Mutating a nanobody against Regulator of nucleoside diphosphate kinase

The target is Regulator of nucleoside diphosphate kinase from Betaproteobacteria, possibly a single domain of it.

Target sequence: MTDQDIRLITELDAARIRELGHRLPGRGESVGALAGLIDMVEQEAEIVPGAGIDPDVVTVNSTVSFRDEVTRSVHRVTVVYPHEMSVGKRRISVVSPVGRALLGSRAGGLAAVELPDGTHRMIRLLEIHYQPEAAGHFTR

Starting nanobody, numbered sequentially along the chain: EVQLQASGGGLVQAGGSLRLSCAASRSLLEFIYLGWYRQAPGKQRELVASINTRDTTNYPDSVKGRFAISRDNAENTVYLQMNSLKPEDTAVYYCNTEDMFDNSFWGQGTQVTVSS

Here is the predicted structure of the unmutated complex.
């Protein structure tokens, strides 16, 4: 595998992402985005136990900093499931364009954010400030 | 938080023109979608113009050729130029933006009234 192209997803995150497919009602782009995320988990990602995931990989509920390569702005966000999102607390949905790009990516790397119009915006993952698995929080 | 301030509405005779403005509190480059919507009494809100990050525009047939969306990134402002206005264009007009985190932001509406 090339480290930049293979996403690592925990068993718990994979299970929860599949469960989202059963719970979310269809809403245009959100339905397609969720289907794409599930497909990545099932066909492209390497699924690992939470205890075995490298601490520099983004998992759900990780808090990370990244740089938007278009605006040069640095963002600090927590990647969460859709029902937990909050603009004011900088909690972004894992099914959002940025959330999908971050999940399973490594600190220091580039990620391509697929926009609804089919274009891509590059972001650079700078740092993971908190990863539940690294903190021993395996059921978050 | 993103604040959007829509303005430029008013009363105009049929056949006239208006230009709506929507000032954003952040750089327009942070958004991946900019749009104008309208809602007449008793009707659902409908899209009237949108523009994406590549400046590709979209209009429904009801306004195509009469309305034009544009943006000024230096002023963080989105415009809707409305020409050849008809009484059926009477509505409250709203600007909307979306970012790459799936957040959607709406401005307060501005009333456009077209008299015959």
């Amino acid at each position: 595998m090339t480290d930049q192209d293979i996403r690592l997803i925990t068993e718990l995150d994979a299970a929860r992402i599949r469960e989202l497919g059963h719970r979310l009602p269809g809403r245009g782009e959100s339905v397609g985005a969720l289907a794409g995320l599930i497909d990545m988990v099932e066909q492209e990602a390497e699924i690992v136990p939470g205890a075995g995931i490298d601490p520099d990989v983004v998992t759900v509920n990780s808090t990370v900093s990244f740089r938007d390569e278009v605006t040069r702005s640095v963002h600090r966000v927590t990647v969460v499931y859709p029902h937990e999102m909050s603009v004011g607390k900088r909690r972004i949905s894992v099914v959002s364009p940025v959330g999908r790009a971050l999940l399973g990516s490594r600190a220091g790397g580039l990620a391509a954010v697929e926009l609804p119009d089919g274009t891509h915006r590059m972001i650079r993952l700078l740092e993971i400030h908190y990863q539940p698995e690294a903190a021993g929080h395996f059921t978050r | 938080e993103v604040q959007l301030q829509a303005s430029g509405g008013g009363l105009v005779q049929a056949g006239g023109s208006l230009r709506l403005s929507c000032a954003a509190s952040r750089s327009l480059l942070e958004f991946i979608y900019l749009g104008w919507y309208r809602q007449a009494p008793g009707k659902q809100r409908e899209l009237v113009a949108s523009i994406n990050t590549r400046d590709t525009t979209n209009y429904p047939d009801s306004v195509k050729g009469r309305f034009a969306i544009s943006r000024d990134n230096a002023e963080n402002t989105v415009y809707l130029q409305m020409n050849s206005l008809k009484p059926e264009d009477t509505a409250v007009y709203y600007c909307n933006t979306e970012d790459m985190f799936d957040n959607s932001f709406w401005g307060q509406g501005t009333q456009v009234t077209v008299s015959s």

All structures and binding effects here are computed predictions, not measurements.

Q: In the nanobody's CDR3, Met100 touches target Phe66, Asp68, Val98, Val113 and Arg121, and forms a backbone hydrogen bond with Val98. Its neighbour Phe101 meets target Phe66, Ile92 and Val98. What follows from mutating Met100 to Arg and Phe101 to Ile?

A: The variant ranks lower, and the starting design remains the parent, the best so far. The model cannot place the variant reliably. A charge on this largely hydrophobic patch may be costly, as may the shorter, branched Ile, but the two effects cannot be separated.

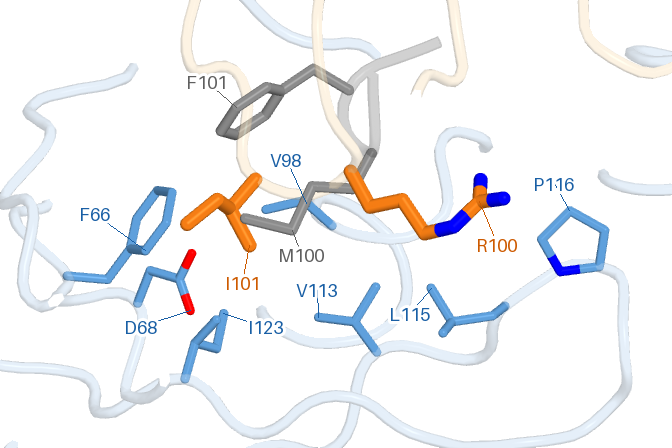
Met100 to Arg and Phe101 to Ile near target Phe66, Asp68 and Val98, with old side chains gray, new ones orange and target residues blue. Each close-up shows one of several predicted models, with close polar atoms joined by dashes; the description keeps to bonds found in a majority of the models.

Q: Binder Phe105, in CDR3, makes no consistent contact with the target. What does Phe105 to Leu do?

A: The predicted effect is neutral, so the parent stays. Leu finds no steady partner either, which probably explains the indifference. Elsewhere, binder Glu98 comes near the similarly charged target Glu29.

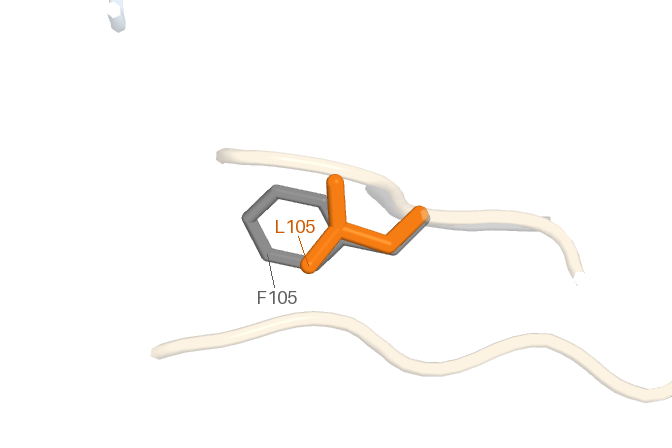
Phe105 to Leu, with no target residue near enough to show.

Q: In CDR1, binder Leu29 has a backbone hydrogen bond with target Arg121. How does Leu29 to Tyr fare?

A: It ranks about level with the parent and is not kept. The bond persists, as it needs no particular side chain, and the ring adds no contact.

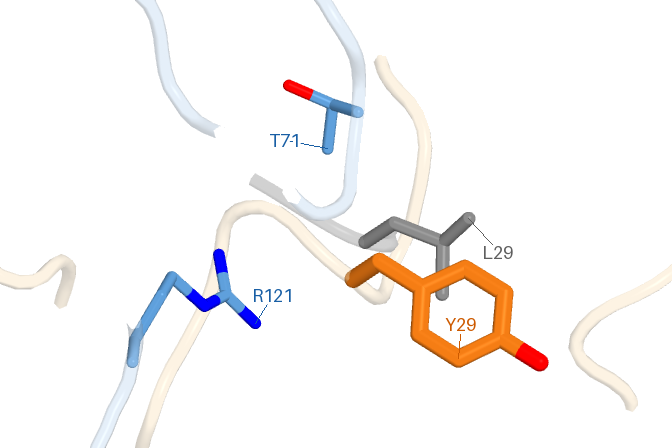
Leu29 to Tyr beside target Thr71 and Arg121.

Q: Binder Asn52 in CDR2 grazes target Asp117, while Asn103 in CDR3 rests against target Val87. What about Asn52 to Thr together with Asn103 to Trp?

A: The variant is more likely to bind, by the model, and becomes the parent. Thr52 still only brushes Asp117, but Trp103 spreads across target Val87, Arg90 and Ile92. Binder Met100 exchanges target Phe66 for Leu115, and Phe101 gains target Val77. The broad indole, suited to aliphatic surfaces and an arginine's stem, is the likelier contributor, though neither mutation is tested alone.

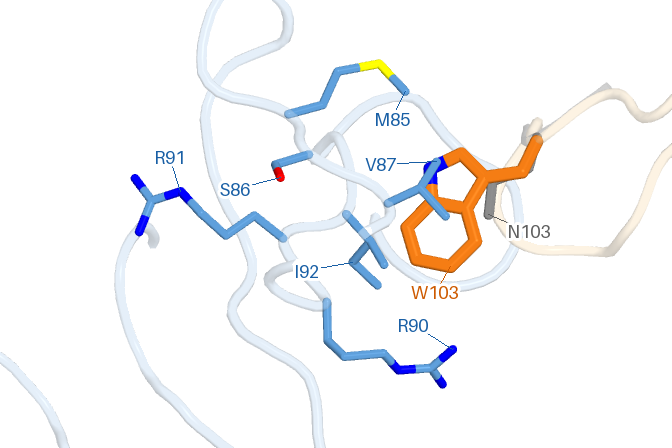
Asn103 to Trp among target Val87, Arg90 and Ile92.

Q: Binder Arg54 in CDR2 lies against target Asp117 and Thr119, and Phe101 now touches target Phe66, His75, Val77, Ile92 and Val98. What comes of Arg54 to Lys with Phe101 to Tyr?

A: The ranking hardly moves, and the parent is retained. Lys54 keeps both contacts, and Tyr101 keeps all but His75. Each mutation appears to preserve the relevant chemistry, a positive charge in one case and a ring in the other.

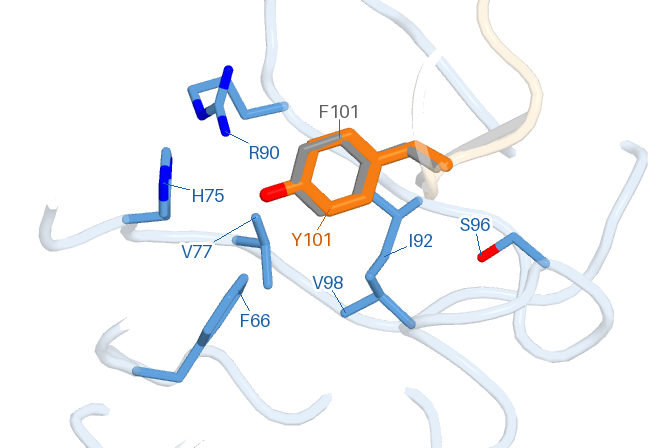
Phe101 to Tyr near target Phe66, Val77, Ile92 and Val98.

Q: Binder Asp102, in CDR3, touches target Ser96. What is the effect of Asp102 to Gly?

A: The variant ranks far lower and is dropped, with no dependable binding position predicted. One modest contact hardly explains so large a loss. Asp may help shape the loop that presents its neighbours, which flexible Gly could loosen.

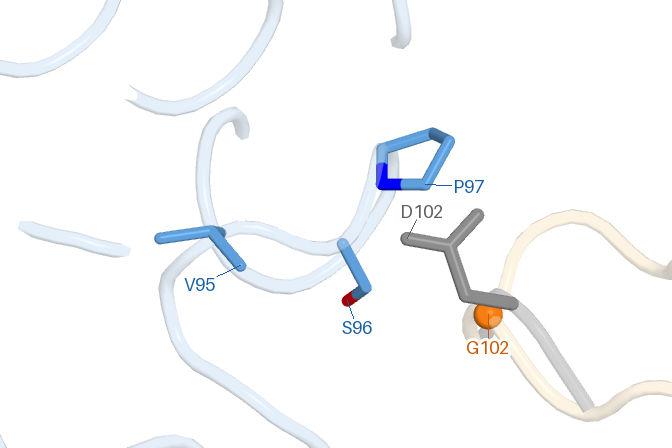
Asp102 to Gly next to target Val95, Ser96 and Pro97.

Q: Binder Met100 now contacts target Val98, Leu115 and Arg121, with its backbone bonded to Val98. How does Met100 to Tyr compare?

A: The predicted effect is positive, making this the new parent. Tyr keeps the backbone bond, lies against target Pro97, Val98 and Leu115, and hydrogen-bonds to Asp68. In CDR1, binder Leu29 now touches target Thr71 and Glu30 hydrogen-bonds to it, although Glu30 also nears the negative Asp68. A ring tipped with a hydroxyl seems to suit this hydrophobic patch with an acidic edge.

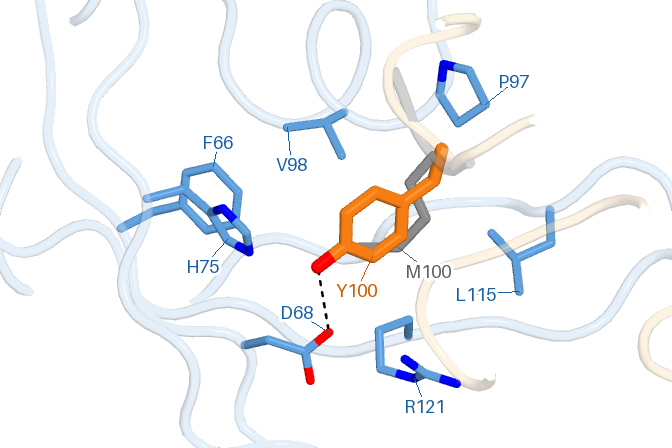
Met100 to Tyr near target Asp68, Pro97, Val98 and Leu115.

Q: Binder Phe101 sits among target Phe66, His75, Val77, Ile92 and Val98. What happens with Phe101 to Met?

A: This variant ranks higher and replaces the parent. Met holds all those contacts except Val77, which binder Trp103 picks up along with target Arg91. Binder Arg54 loses a backbone hydrogen bond with target Asp117. The flexible Met plausibly fills the hydrophobic site while letting Trp103 settle closer.

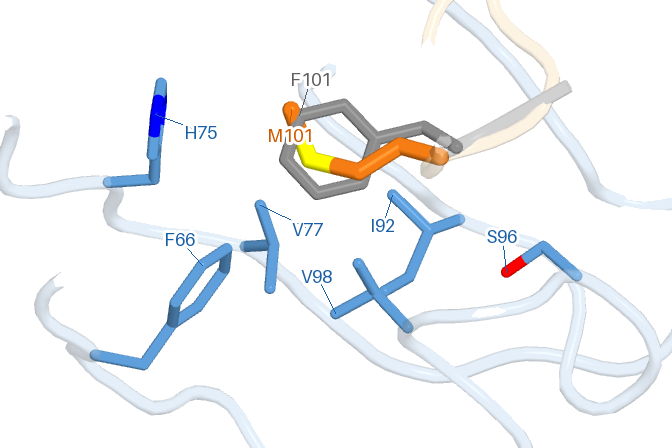
Phe101 to Met among target Phe66, His75, Ile92 and Val98.

Q: Binder Leu29 now leans on target Thr71, besides its backbone bond with Arg121. What does Leu29 to Asp do?

A: By the model it is less likely to bind, so Leu stays. The backbone bond survives, but the Thr71 contact goes and no salt bridge with Arg121 appears. Losing the nonpolar contact may account for the decline.

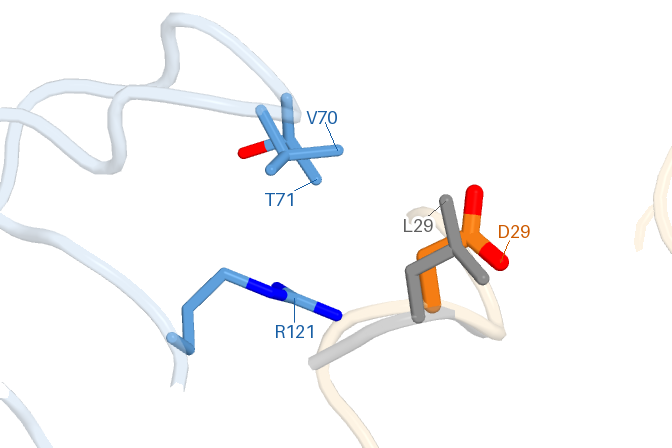
Leu29 to Asp beside target Val70, Thr71 and Arg121.

Q: Binder Asp102 still touches only target Ser96. How does Asp102 to Phe fare?

A: The predicted effect is strongly negative, and the parent stands. Phe reaches target Ser30, Val95, Ser96 and Pro97, and binder Arg54 gains a salt bridge with target Asp117. However, binder Ser27 and Leu29 leave target Thr71. The ring may unsettle CDR3 and, through it, CDR1. Extra contacts at one position need not improve the whole interface.

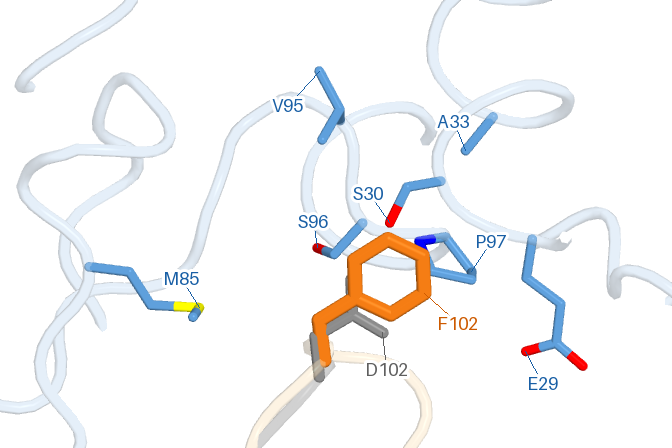
Asp102 to Phe near target Ser30, Val95, Ser96 and Pro97.

Q: Binder Tyr100 hydrogen-bonds to target Asp68 and touches Asp68, Val98 and Leu115, with its backbone bonded to Val98. With Met now at 101, what does Tyr100 to Met do?

A: It ranks lower, so Tyr is kept. Met retains the backbone bond and meets target Val98, Val113, Leu115 and Arg121, but the Asp68 bond is gone, and binder Ser27 and Leu29 lose target Thr71. New contacts from binder Ile32 to target Leu115 and from Arg54 to target Thr119 apparently do not compensate. This supports a role for Tyr100 in seating CDR1.

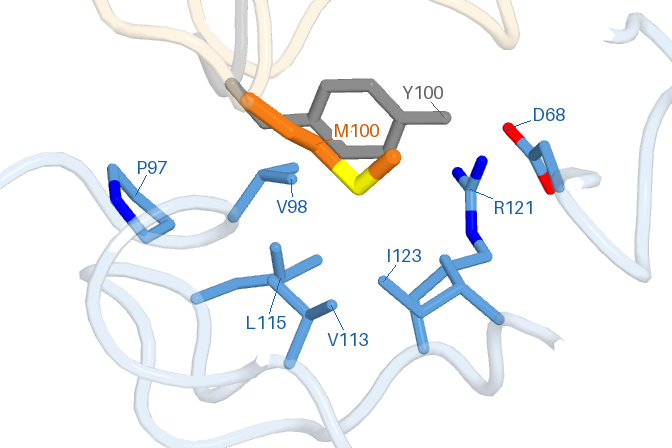
Tyr100 to Met near target Asp68, Val98, Leu115 and Arg121.

Q: Binder Glu30 hydrogen-bonds to target Thr71, Ser73 and His75 while lying near Asp68, and binder Arg54 touches target Asp117. What follows from Glu30 to Asp with Arg54 to Ser?

A: The variant is much less likely to bind, by the model, and is discarded. Asp30 forms a salt bridge with target Arg121, but loses those hydrogen bonds and remains near Asp68. Binder Leu29 comes off target Thr71, while Ser54 still touches Asp117. Asp is probably too short for Glu's network, though removing the positive charge at 54 may also matter.

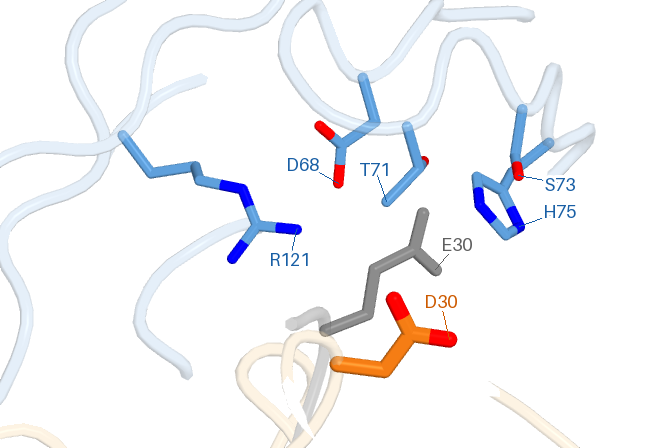
Glu30 to Asp near target Asp68, Thr71, Ser73, His75 and Arg121.

Q: Binder Tyr100 spans target Asp68, Val98 and Leu115, and Phe105 now touches target Val87. What about Tyr100 to Asn with Phe105 to Tyr?

A: The pair ranks far below the parent and is not adopted. The nanobody shifts on the target, and Asn100 holds only Val98, including the backbone bond. Binder Ser27 and Leu29 lose target Thr71, while Tyr105 keeps Val87. Removing the ring at 100 is the more plausible cause, though it is not isolated here.

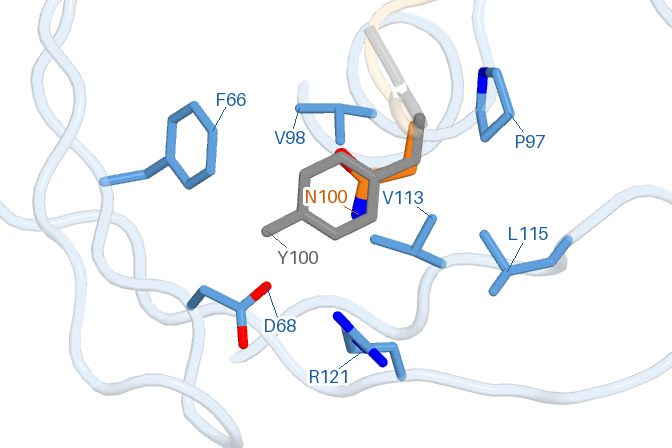
Tyr100 to Asn near target Asp68, Val98 and Leu115.

Q: In CDR1, binder Ile32 touches target Pro116. What is the effect of Ile32 to Thr?

A: The predicted effect is negligible, leaving the parent in place. Thr keeps the contact, and binder Arg54 forms a salt bridge with target Asp117. A smaller branched side chain seems sufficient here.

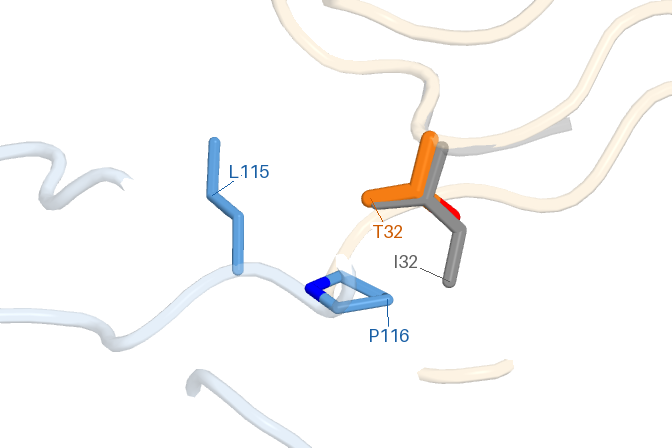
Ile32 to Thr beside target Leu115 and Pro116.

Q: Binder Tyr100 offers its ring to target Val98 and Leu115 and its hydroxyl to Asp68. How does Tyr100 to Ser compare?

A: It ranks far lower and is rejected. Only the backbone bond with Val98 remains. Binder Ser27 loses target Thr71, and Glu30 loses its bond to target His75. A hydroxyl evidently needs the ring's reach and bulk, which would also explain why the sizeable, nonpolar Met suffers less.

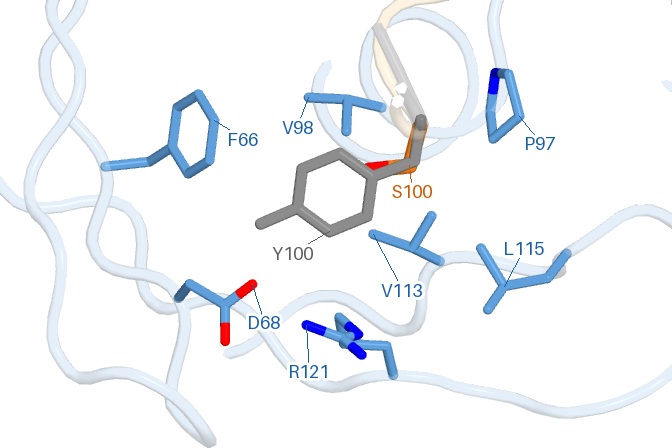
Tyr100 to Ser near target Asp68, Val98 and Leu115.

Q: Binder Leu29 contacts target Thr71 and bonds to Arg121 through its backbone. What does Leu29 to Ile do?

A: The predicted effect is negative, so the parent is unchanged. Both interactions persist, and the contacts therefore do not explain the result. Branching close to the backbone may suit this loop poorly.

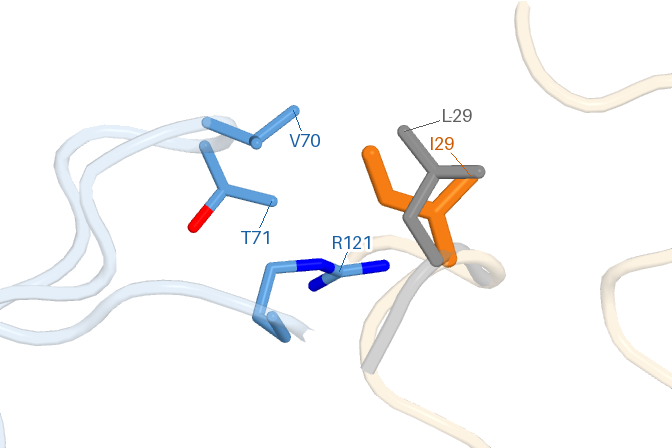
Leu29 to Ile beside target Val70, Thr71 and Arg121.

Q: Binder Asp102 touches target Ser96, and Phe105 touches target Val87. What comes of Asp102 to Pro with Phe105 to Ile?

A: The model finds binding far less likely, and the parent stays. The nanobody docks differently, with Pro102 against target Phe66 and His75, and Ile105 against target Pro116. Proline may distort CDR3, consistent with the other losses at 102, but Ile105 could contribute.

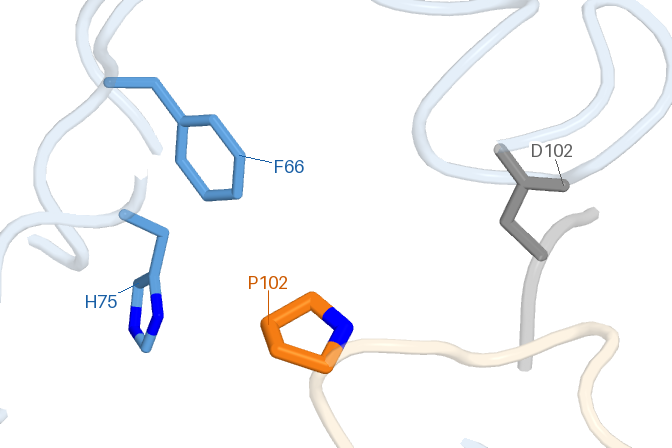
Asp102 to Pro near target Phe66 and His75, with the old binder overlaid on the new pose.

The best design overall carries Asn52 to Thr, Met100 to Tyr, Phe101 to Met and Asn103 to Trp. It ranks far higher than the start, and its interface is confidently predicted.

Final sequence: EVQLQASGGGLVQAGGSLRLSCAASRSLLEFIYLGWYRQAPGKQRELVASITTRDTTNYPDSVKGRFAISRDNAENTVYLQMNSLKPEDTAVYYCNTEDYMDWSFWGQGTQVTVSS

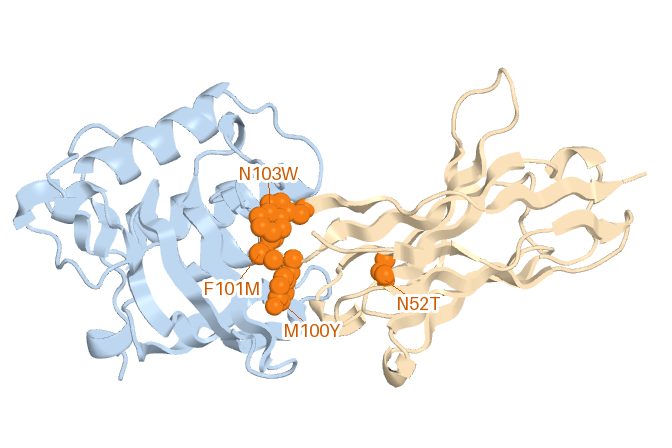
The final complex, with the target pale blue, the binder pale orange and side chains differing from the start as orange spheres.

The predictions favor an interface carried by CDR3. Binder position 100 wants Tyr, covering target Val98 and Leu115 and bonding to Asp68. Position 101 does best with flexible, hydrophobic Met against target Phe66, His75, Ile92 and Val98. Asp is preferred at 102, for reasons the contacts leave unclear. Trp103, introduced alongside Thr52, covers target Val77, Met85, Val87, Arg90, Arg91 and Ile92, and hydrogen-bonds to the Arg91 backbone.

Around this core, the predictions favor keeping binder Leu29 against target Thr71 and Glu30 within reach of target Thr71, Ser73 and His75, while binder Thr53 and Arg54 meet target Asp117. Position 32 tolerates Thr, and in earlier parents so do 54 Lys and 105 Leu. The changes to avoid are small polar residues at 100, replacing Asp102, Asp or Ile at 29, and shortening Glu30 together with Arg54.